# A helical minibinder against TsaE

The binder covered a mixed surface on TsaE, a tRNA threonylcarbamoyladenosine biosynthesis protein from Bacillales. A helical stretch offered small and aliphatic side chains among glutamates, and beside it lay a loop and a strand with accessible backbone. No experiments were done: the structures and all effects on binding are computational predictions.

Target sequence: MVELTFDSKSVEDTNRLAEQVARIVQPGDVLALKGDLGAGKTTFTQAFARALGVQERVNSPTFTLIKEYRGRIPLYHMDLYRLNGEEEAAALGLEEYFDGEGVCIVEWADRLGEALPKDVVHITMEETSPHTRRIRVWGTDGPGCDRVKELLEA

Starting binder, 63 residues with two helices facing the target: SEEKIRALEKAVREFEGAKRRIERFLERKRRAGEPVSRSLLEFIREVYELFRRHVEEAARALQ

Predicted starting complex, target first:
Amino acid sequence: MVELTFDSKSVEDTNRLAEQVARIVQPGDVLALKGDLGAGKTTFTQAFARALGVQERVNSPTFTLIKEYRGRIPLYHMDLYRLNGEEEAAALGLEEYFDGEGVCIVEWADRLGEALPKDVVHITMEETSPHTRRIRVWGTDGPGCDRVKELLEA
Amino acid sequence: SEEKIRALEKAVREFEGAKRRIERFLERKRRAGEPVSRSLLEFIREVYELFRRHVEEAARALQ
């Protein structure tokens, strides 16, 4: 397990981290984004997409579960709040995205259980005050671990 | 407006993709002789409705 902890004191700090992550992601990477309402997930995701060169407005995929964007590499934004298990993930064919040539940013990834790949990058966001957030970026296996090492070395 | 037309086309493509993935899943279940539970069928119906609503909203924005 490799972990980076980042204390964000502003939207600009959160944007900076998102830009750093965008510079190091590779096709096939999966980012599991976790945090409560107001923790900064939307801020992070929008900055990440902009840094990948996505031109269109990035909005929550709550109503469609999955939204597809085009940047330097394909970006797939998923909100899995409505999932209740691994069989529902299979019905949606999420493995096509995880095994594909784009990068996935996945909200509510806990809903996947064992269907979540083990080699993902985890991003956990916690509100520590009205203006501050603690952001943990961590991985346990393969690309997830490698990406976090790259962030630590940057 | 060209932007609204592109948004509709994107919504349609996303719905078509969701339908294709669900159809492949159901085909795999059928070939394996596995039943599809009532709760899973209801989830699939909800997904179809969500995508359908999104397409309708994009179409309505053109009016």

Each trial altered the parent sequence, meaning the best design up to that point.

## The acidic helical face and its neighbors

Trial 1 made R21W and F25V in the binder's first helix. R21 had lain against target L92, G93, E96 and Y97, hydrogen bonding to Y97 and the L92 backbone, while F25 rested on target E87, A90 and A91. The variant ranked far lower and could not be placed reliably. Tryptophan probably could not reproduce arginine's polar contacts, and valine offered less surface than a ring.

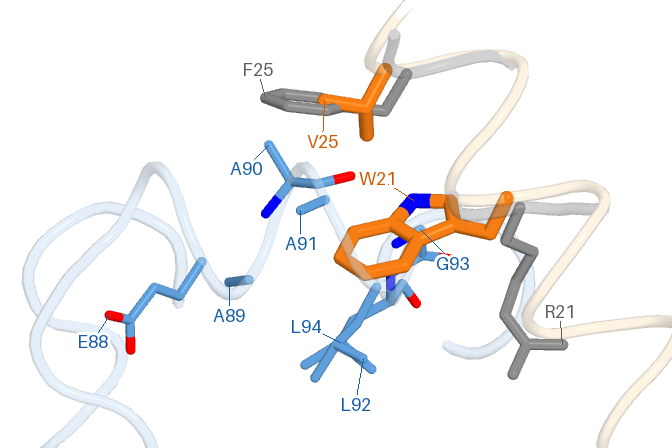
R21W and F25V overlaid on the parent pose near target A90 to G93, with old side chains gray, new ones orange and target residues blue. Here and below, any dashes link polar atoms that lie close in one sampled model; a bond that most other predictions lack is treated as absent in the text.

Trial 2 combined F25D with L40V and F51M in the second helix. Besides the F25 contacts, this involved L40 against target E87 and E88, and F51 against target T64. The design came out far behind in the prediction and sat in a different pose. D25 hydrogen bonded to target Y81, both D25 and V40 touched target L37, and M51 met target F63. An aspartate beside target E87 may have disfavored the original placement.

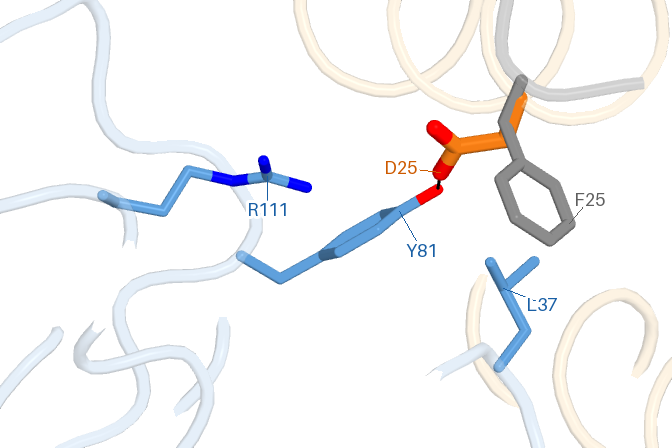
F25D near target L37, Y81 and R111, with the old binder overlaid on the new pose.

In trial 3, R24G, L40K and F43L replaced a salt bridge partner of target E96, the leucine on target E87 and E88, and a ring on target L83, E88 and L92. This was a much poorer predicted binder, with no dependable pose. Glycine removed a charge and tends to weaken helices, which lysine's possible attraction to the glutamates seemingly did not offset.

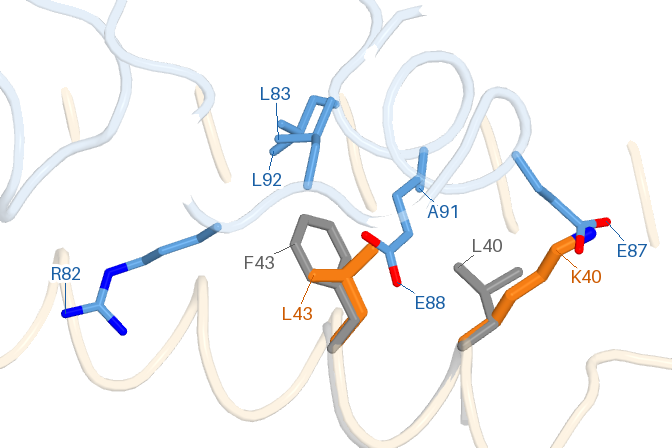
F43L and L40K overlaid on the parent pose near target L83, E87, E88 and L92.

## The strand edge and adjoining loop

Trial 4 introduced K10M, E14K and L50F. K10 had formed a salt bridge with target E56, both K10 and E14 had hydrogen bonded to the target's E68 backbone, and L50 had touched target F63 and R82. The changes were predicted to impair binding severely, leaving the placement uncertain. Methionine cannot make lysine's polar bonds, so this end may have lost its anchoring.

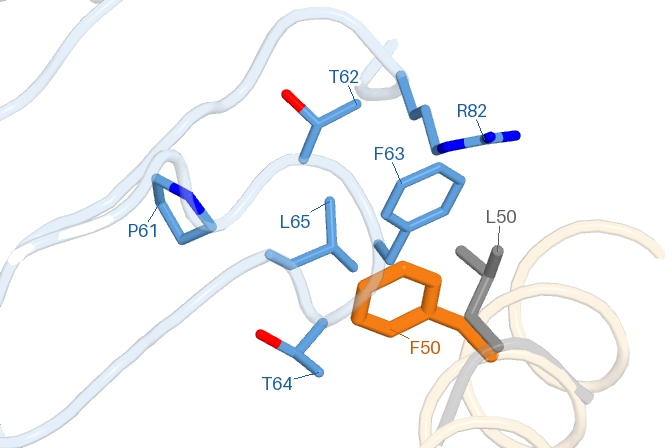
L50F overlaid on the parent pose near target F63, T64 and R82.

## Around target A91 and L92

Trial 5 tested R24H, F25H and R28N. R24 had paired with target E96, F25 had covered target E87, A90 and A91, and R28 had only grazed target A90 and E95. The variant ranked far below the parent sequence and yielded no trustworthy complex. Giving up two positive charges beside an acidic surface was a plausible cause, as was the smaller, more polar ring.

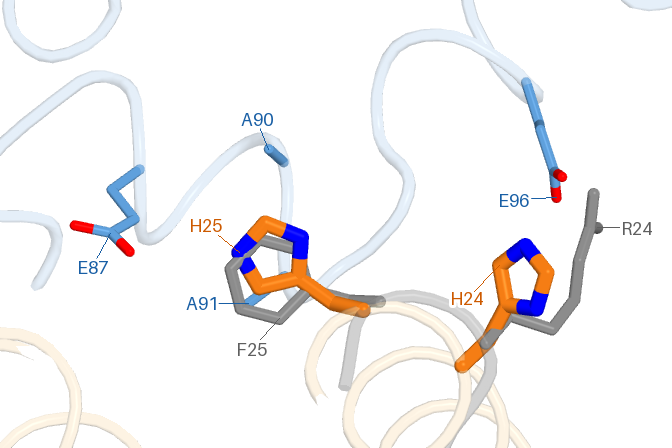
F25H and R24H with target E87, A90, A91 and E96.

Trial 6 brought together R21I, R28H and F43L, altering the arginine bonded to target L92 and Y97, the marginal contact with target A90 and E95, and the ring on target L83, E88 and L92. It fell far behind in the prediction, with its pose unresolved. Isoleucine cannot donate side-chain hydrogen bonds, and two residues covering target L92 had shrunk together.

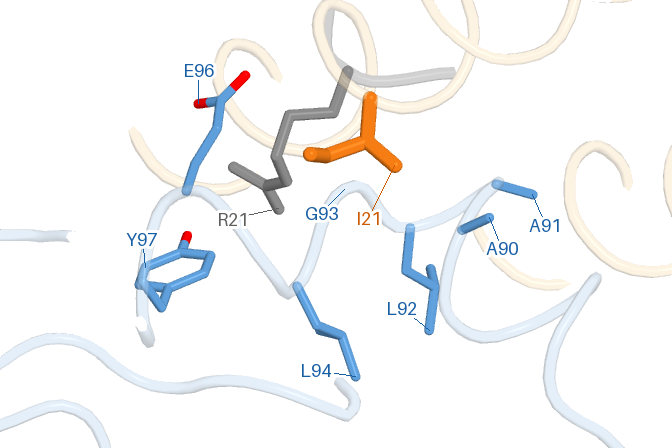
R21I overlaid on the parent pose near target L92, G93, E96 and Y97.

Trial 7 made F43Y and L50A, at the ring facing target L83, E88 and L92 and the leucine facing target F63 and R82. Predicted binding was greatly impaired, and no reliable placement emerged. The hydroxyl may have fitted poorly, or alanine may have left a gap.

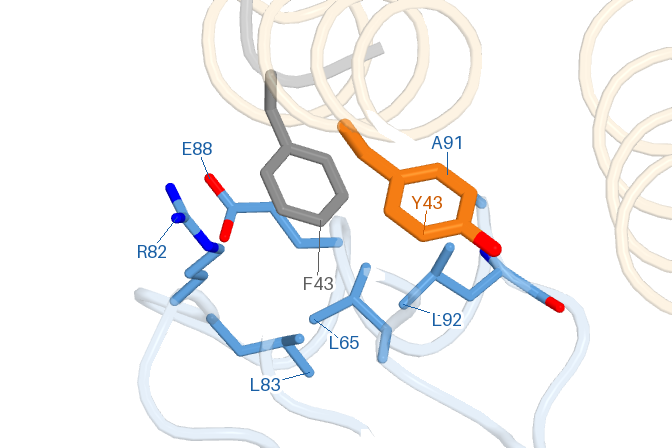
F43Y overlaid on the parent pose near target L83, E88 and L92.

Trial 8 comprised I5R, F25Y and L40I. I5 had no consistent target contact, F25 lay on target E87, A90 and A91, and L40 lay on target E87 and E88. The design ranked higher and became the parent sequence. Y25 kept the ring's packing and added a hydrogen bond to target E87. I40 preserved leucine's contacts and R5 made no lasting ones, while binder V47 lost touch with target L65. The new bond was a likely contributor, though it was not tested alone.

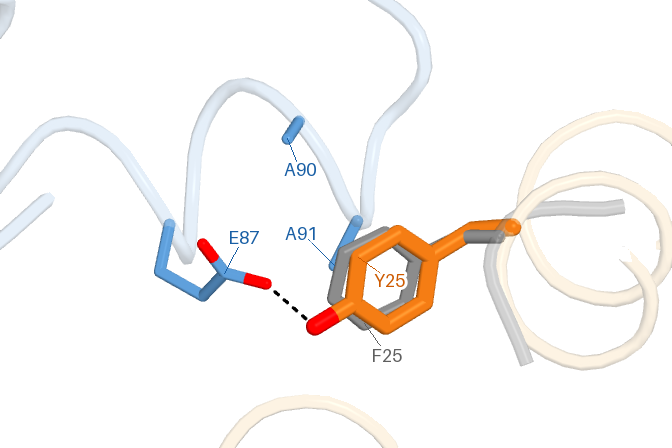
F25Y with target E87, A90 and A91.

## The polar contacts of both helices

Trial 9 paired K10R with R21F. K10 had bonded to target E56 and the E68 backbone, and R21 to target Y97 and the L92 backbone. The result was a far poorer predicted binder without a convincing pose. Since K10R conserved charge, suspicion fell more on the ring at position 21, which could not make those hydrogen bonds.

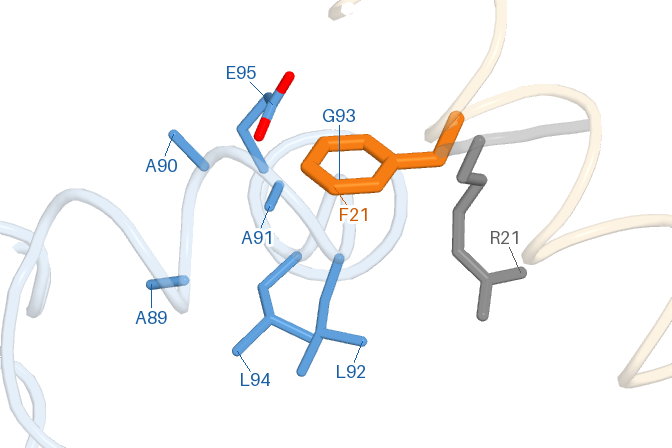
R21F overlaid on the parent pose near target A91, L92 and G93.

Trial 10 made E49D, at a position with no persistent target contact, and F51Y, at the ring on target T64. This pair came out ahead in the prediction and was carried forward. Y51 still lay on T64 and now hydrogen bonded to its backbone, and binder F43 gained contact with target A91. D49 stayed off the target, making the hydroxyl the more apparent explanation.

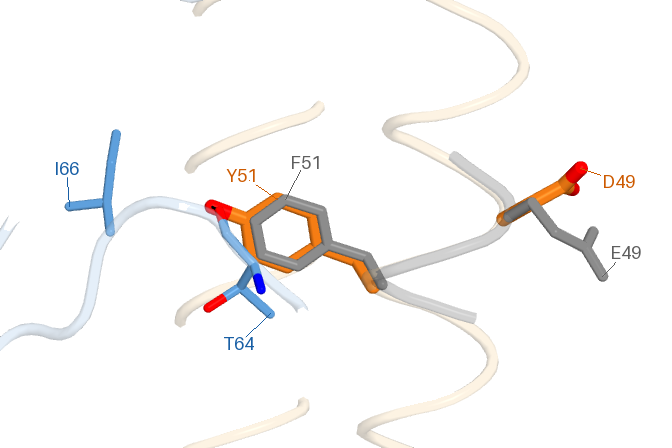
F51Y and E49D with target T64 and I66.

Trial 11 tried R21M, F43K and L50W. R21 had held its bonds to target L92 and Y97, F43 had touched target L83, E88, A91 and L92, and L50 had met target F63. The variant ranked much lower, with no credible placement. Methionine kept a flexible chain without the hydrogen bonds, while lysine probably brought charge into a partly nonpolar patch.

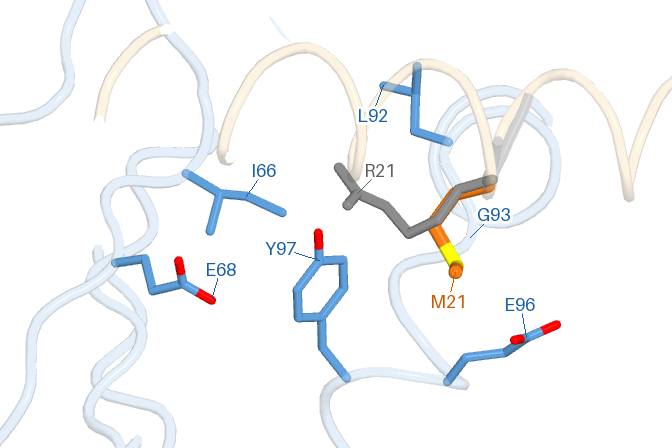
R21M with target L92, G93, E96 and Y97.

Trial 12 applied R5I, Y25F and Y51Q. R5 had no regular target partner, whereas the tyrosines had bonded to target E87 and the T64 backbone. The changes were predicted to impair binding. F25 and Q51 retained the packing contacts, but both hydrogen bonds disappeared, as did binder I44's contact with target A91. This supported a role for the hydroxyls without separating them.

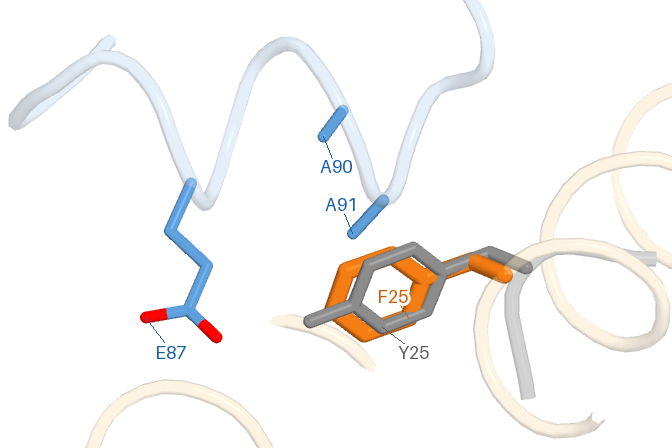
Y25F with target E87, A90 and A91.

## The two ends of the interface

Trial 13 joined K10Y, I22M and I40K. K10 had engaged target E56 and E68, I22 had just brushed target A91, and I40 had rested on target E87 and E88. The design finished far behind in the prediction and lacked a settled pose. Losing a salt bridge at one end and nonpolar packing at the other could account for this.

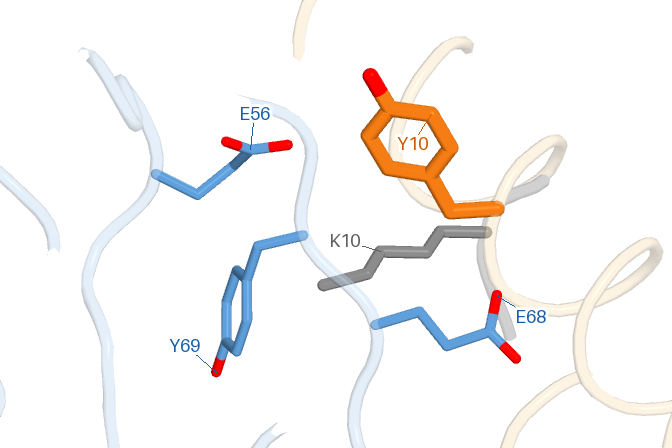
K10Y with target E56, E68 and Y69.

Trial 14 made K10I, I40D and Y51L, replacing the partners of target E56 and E68, of E87 and E88, and of T64, respectively. It ranked far lower, and its placement was unreliable. Neither aliphatic replacement could keep the polar bonds, and aspartate was probably repelled by the glutamates.

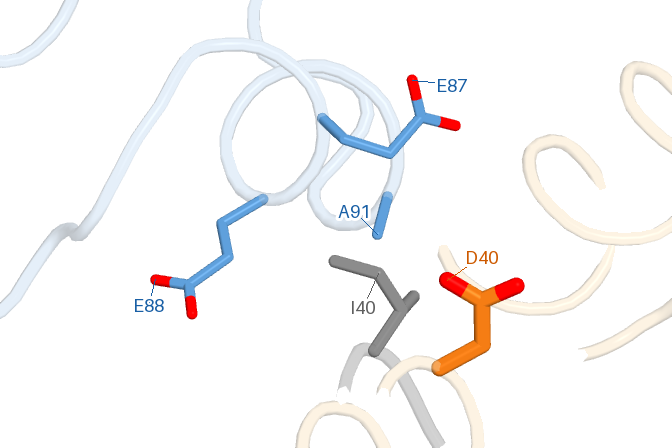
I40D overlaid on the parent pose near target E87, E88 and A91.

## The center and its margins

Trial 15 introduced A18L, R45E and Y48L, none at a position in steady contact with the target. This was a better predicted binder and became the parent sequence. L18 lightly touched target L92, E45 and L48 made no stable contacts, and binder F43 lost target A91. The contacts did not explain the gain.

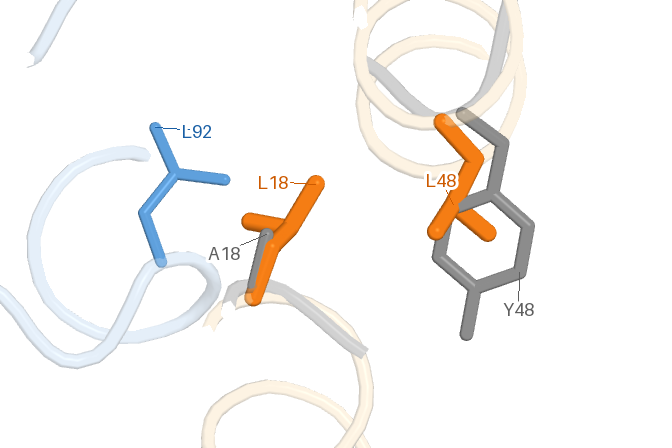
A18L and Y48L with target L92.

Trial 16 combined F43M, at the ring then on target E88 and L92, with L48Y, which stood clear of the target. The variant ranked lower. M43 reached the same two residues and Y48 reached none consistently. Binder R20 gained a salt bridge to target E96, while binder I44 lost target A91. Methionine may have packed less well, but the return of Y48 could equally have mattered.

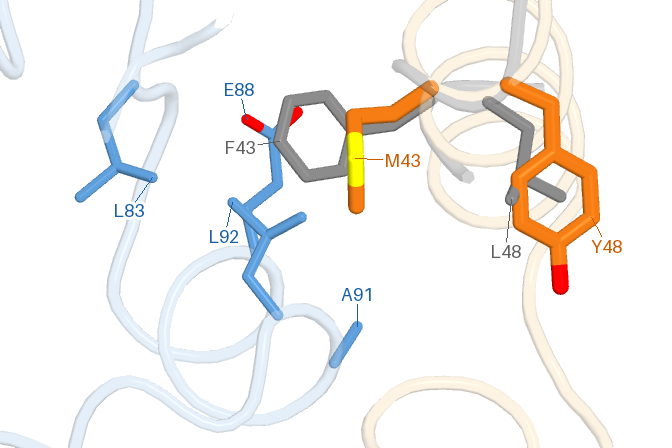
F43M and L48Y with target L83, E88, A91 and L92.

## What this surface favors

The best design, from trial 15, ranked far above the start and had a confidently predicted interface. It carried I5R, A18L, F25Y, L40I, R45E, Y48L, E49D and F51Y.

Final sequence: SEEKRRALEKAVREFEGLKRRIERYLERKRRAGEPVSRSILEFIEEVLDLYRRHVEEAARALQ

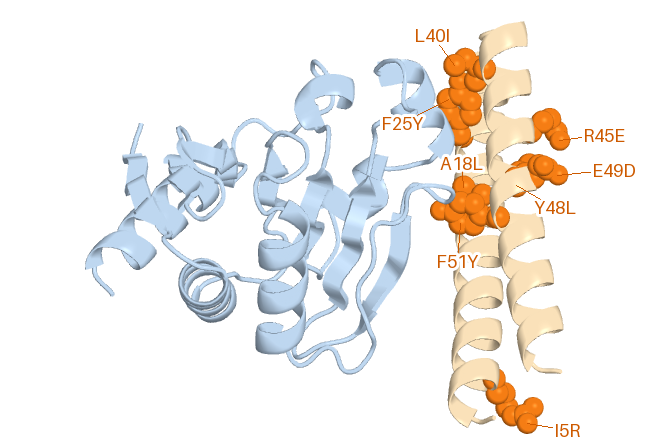
The final complex, with the target pale blue, the binder pale orange and side chains differing from the start as orange spheres.

The predictions favored tyrosines at binder positions 25 and 51, each combining packing with a hydrogen bond, to target E87 and the T64 backbone respectively. They also favored retaining binder R21 against target L92 and Y97, and binder K10 and E14 at the target's E68 backbone. Binder K10, R24, R28 and K29 matched target E56, E96, E95 and E87 with positive charges, while binder E46 paired with target R82.

Nonpolar packing came from binder I40 on target E87 and E88, F43 and V47 around target L92, I44 on target A91, and L50 on target F63. The predictions argued against hydrophobic replacements for binder R21 or K10, charges at 40 or 43, aspartate at 25, and resizing L50. Every trial changed several residues, so each of these preferences remained an inference from combinations.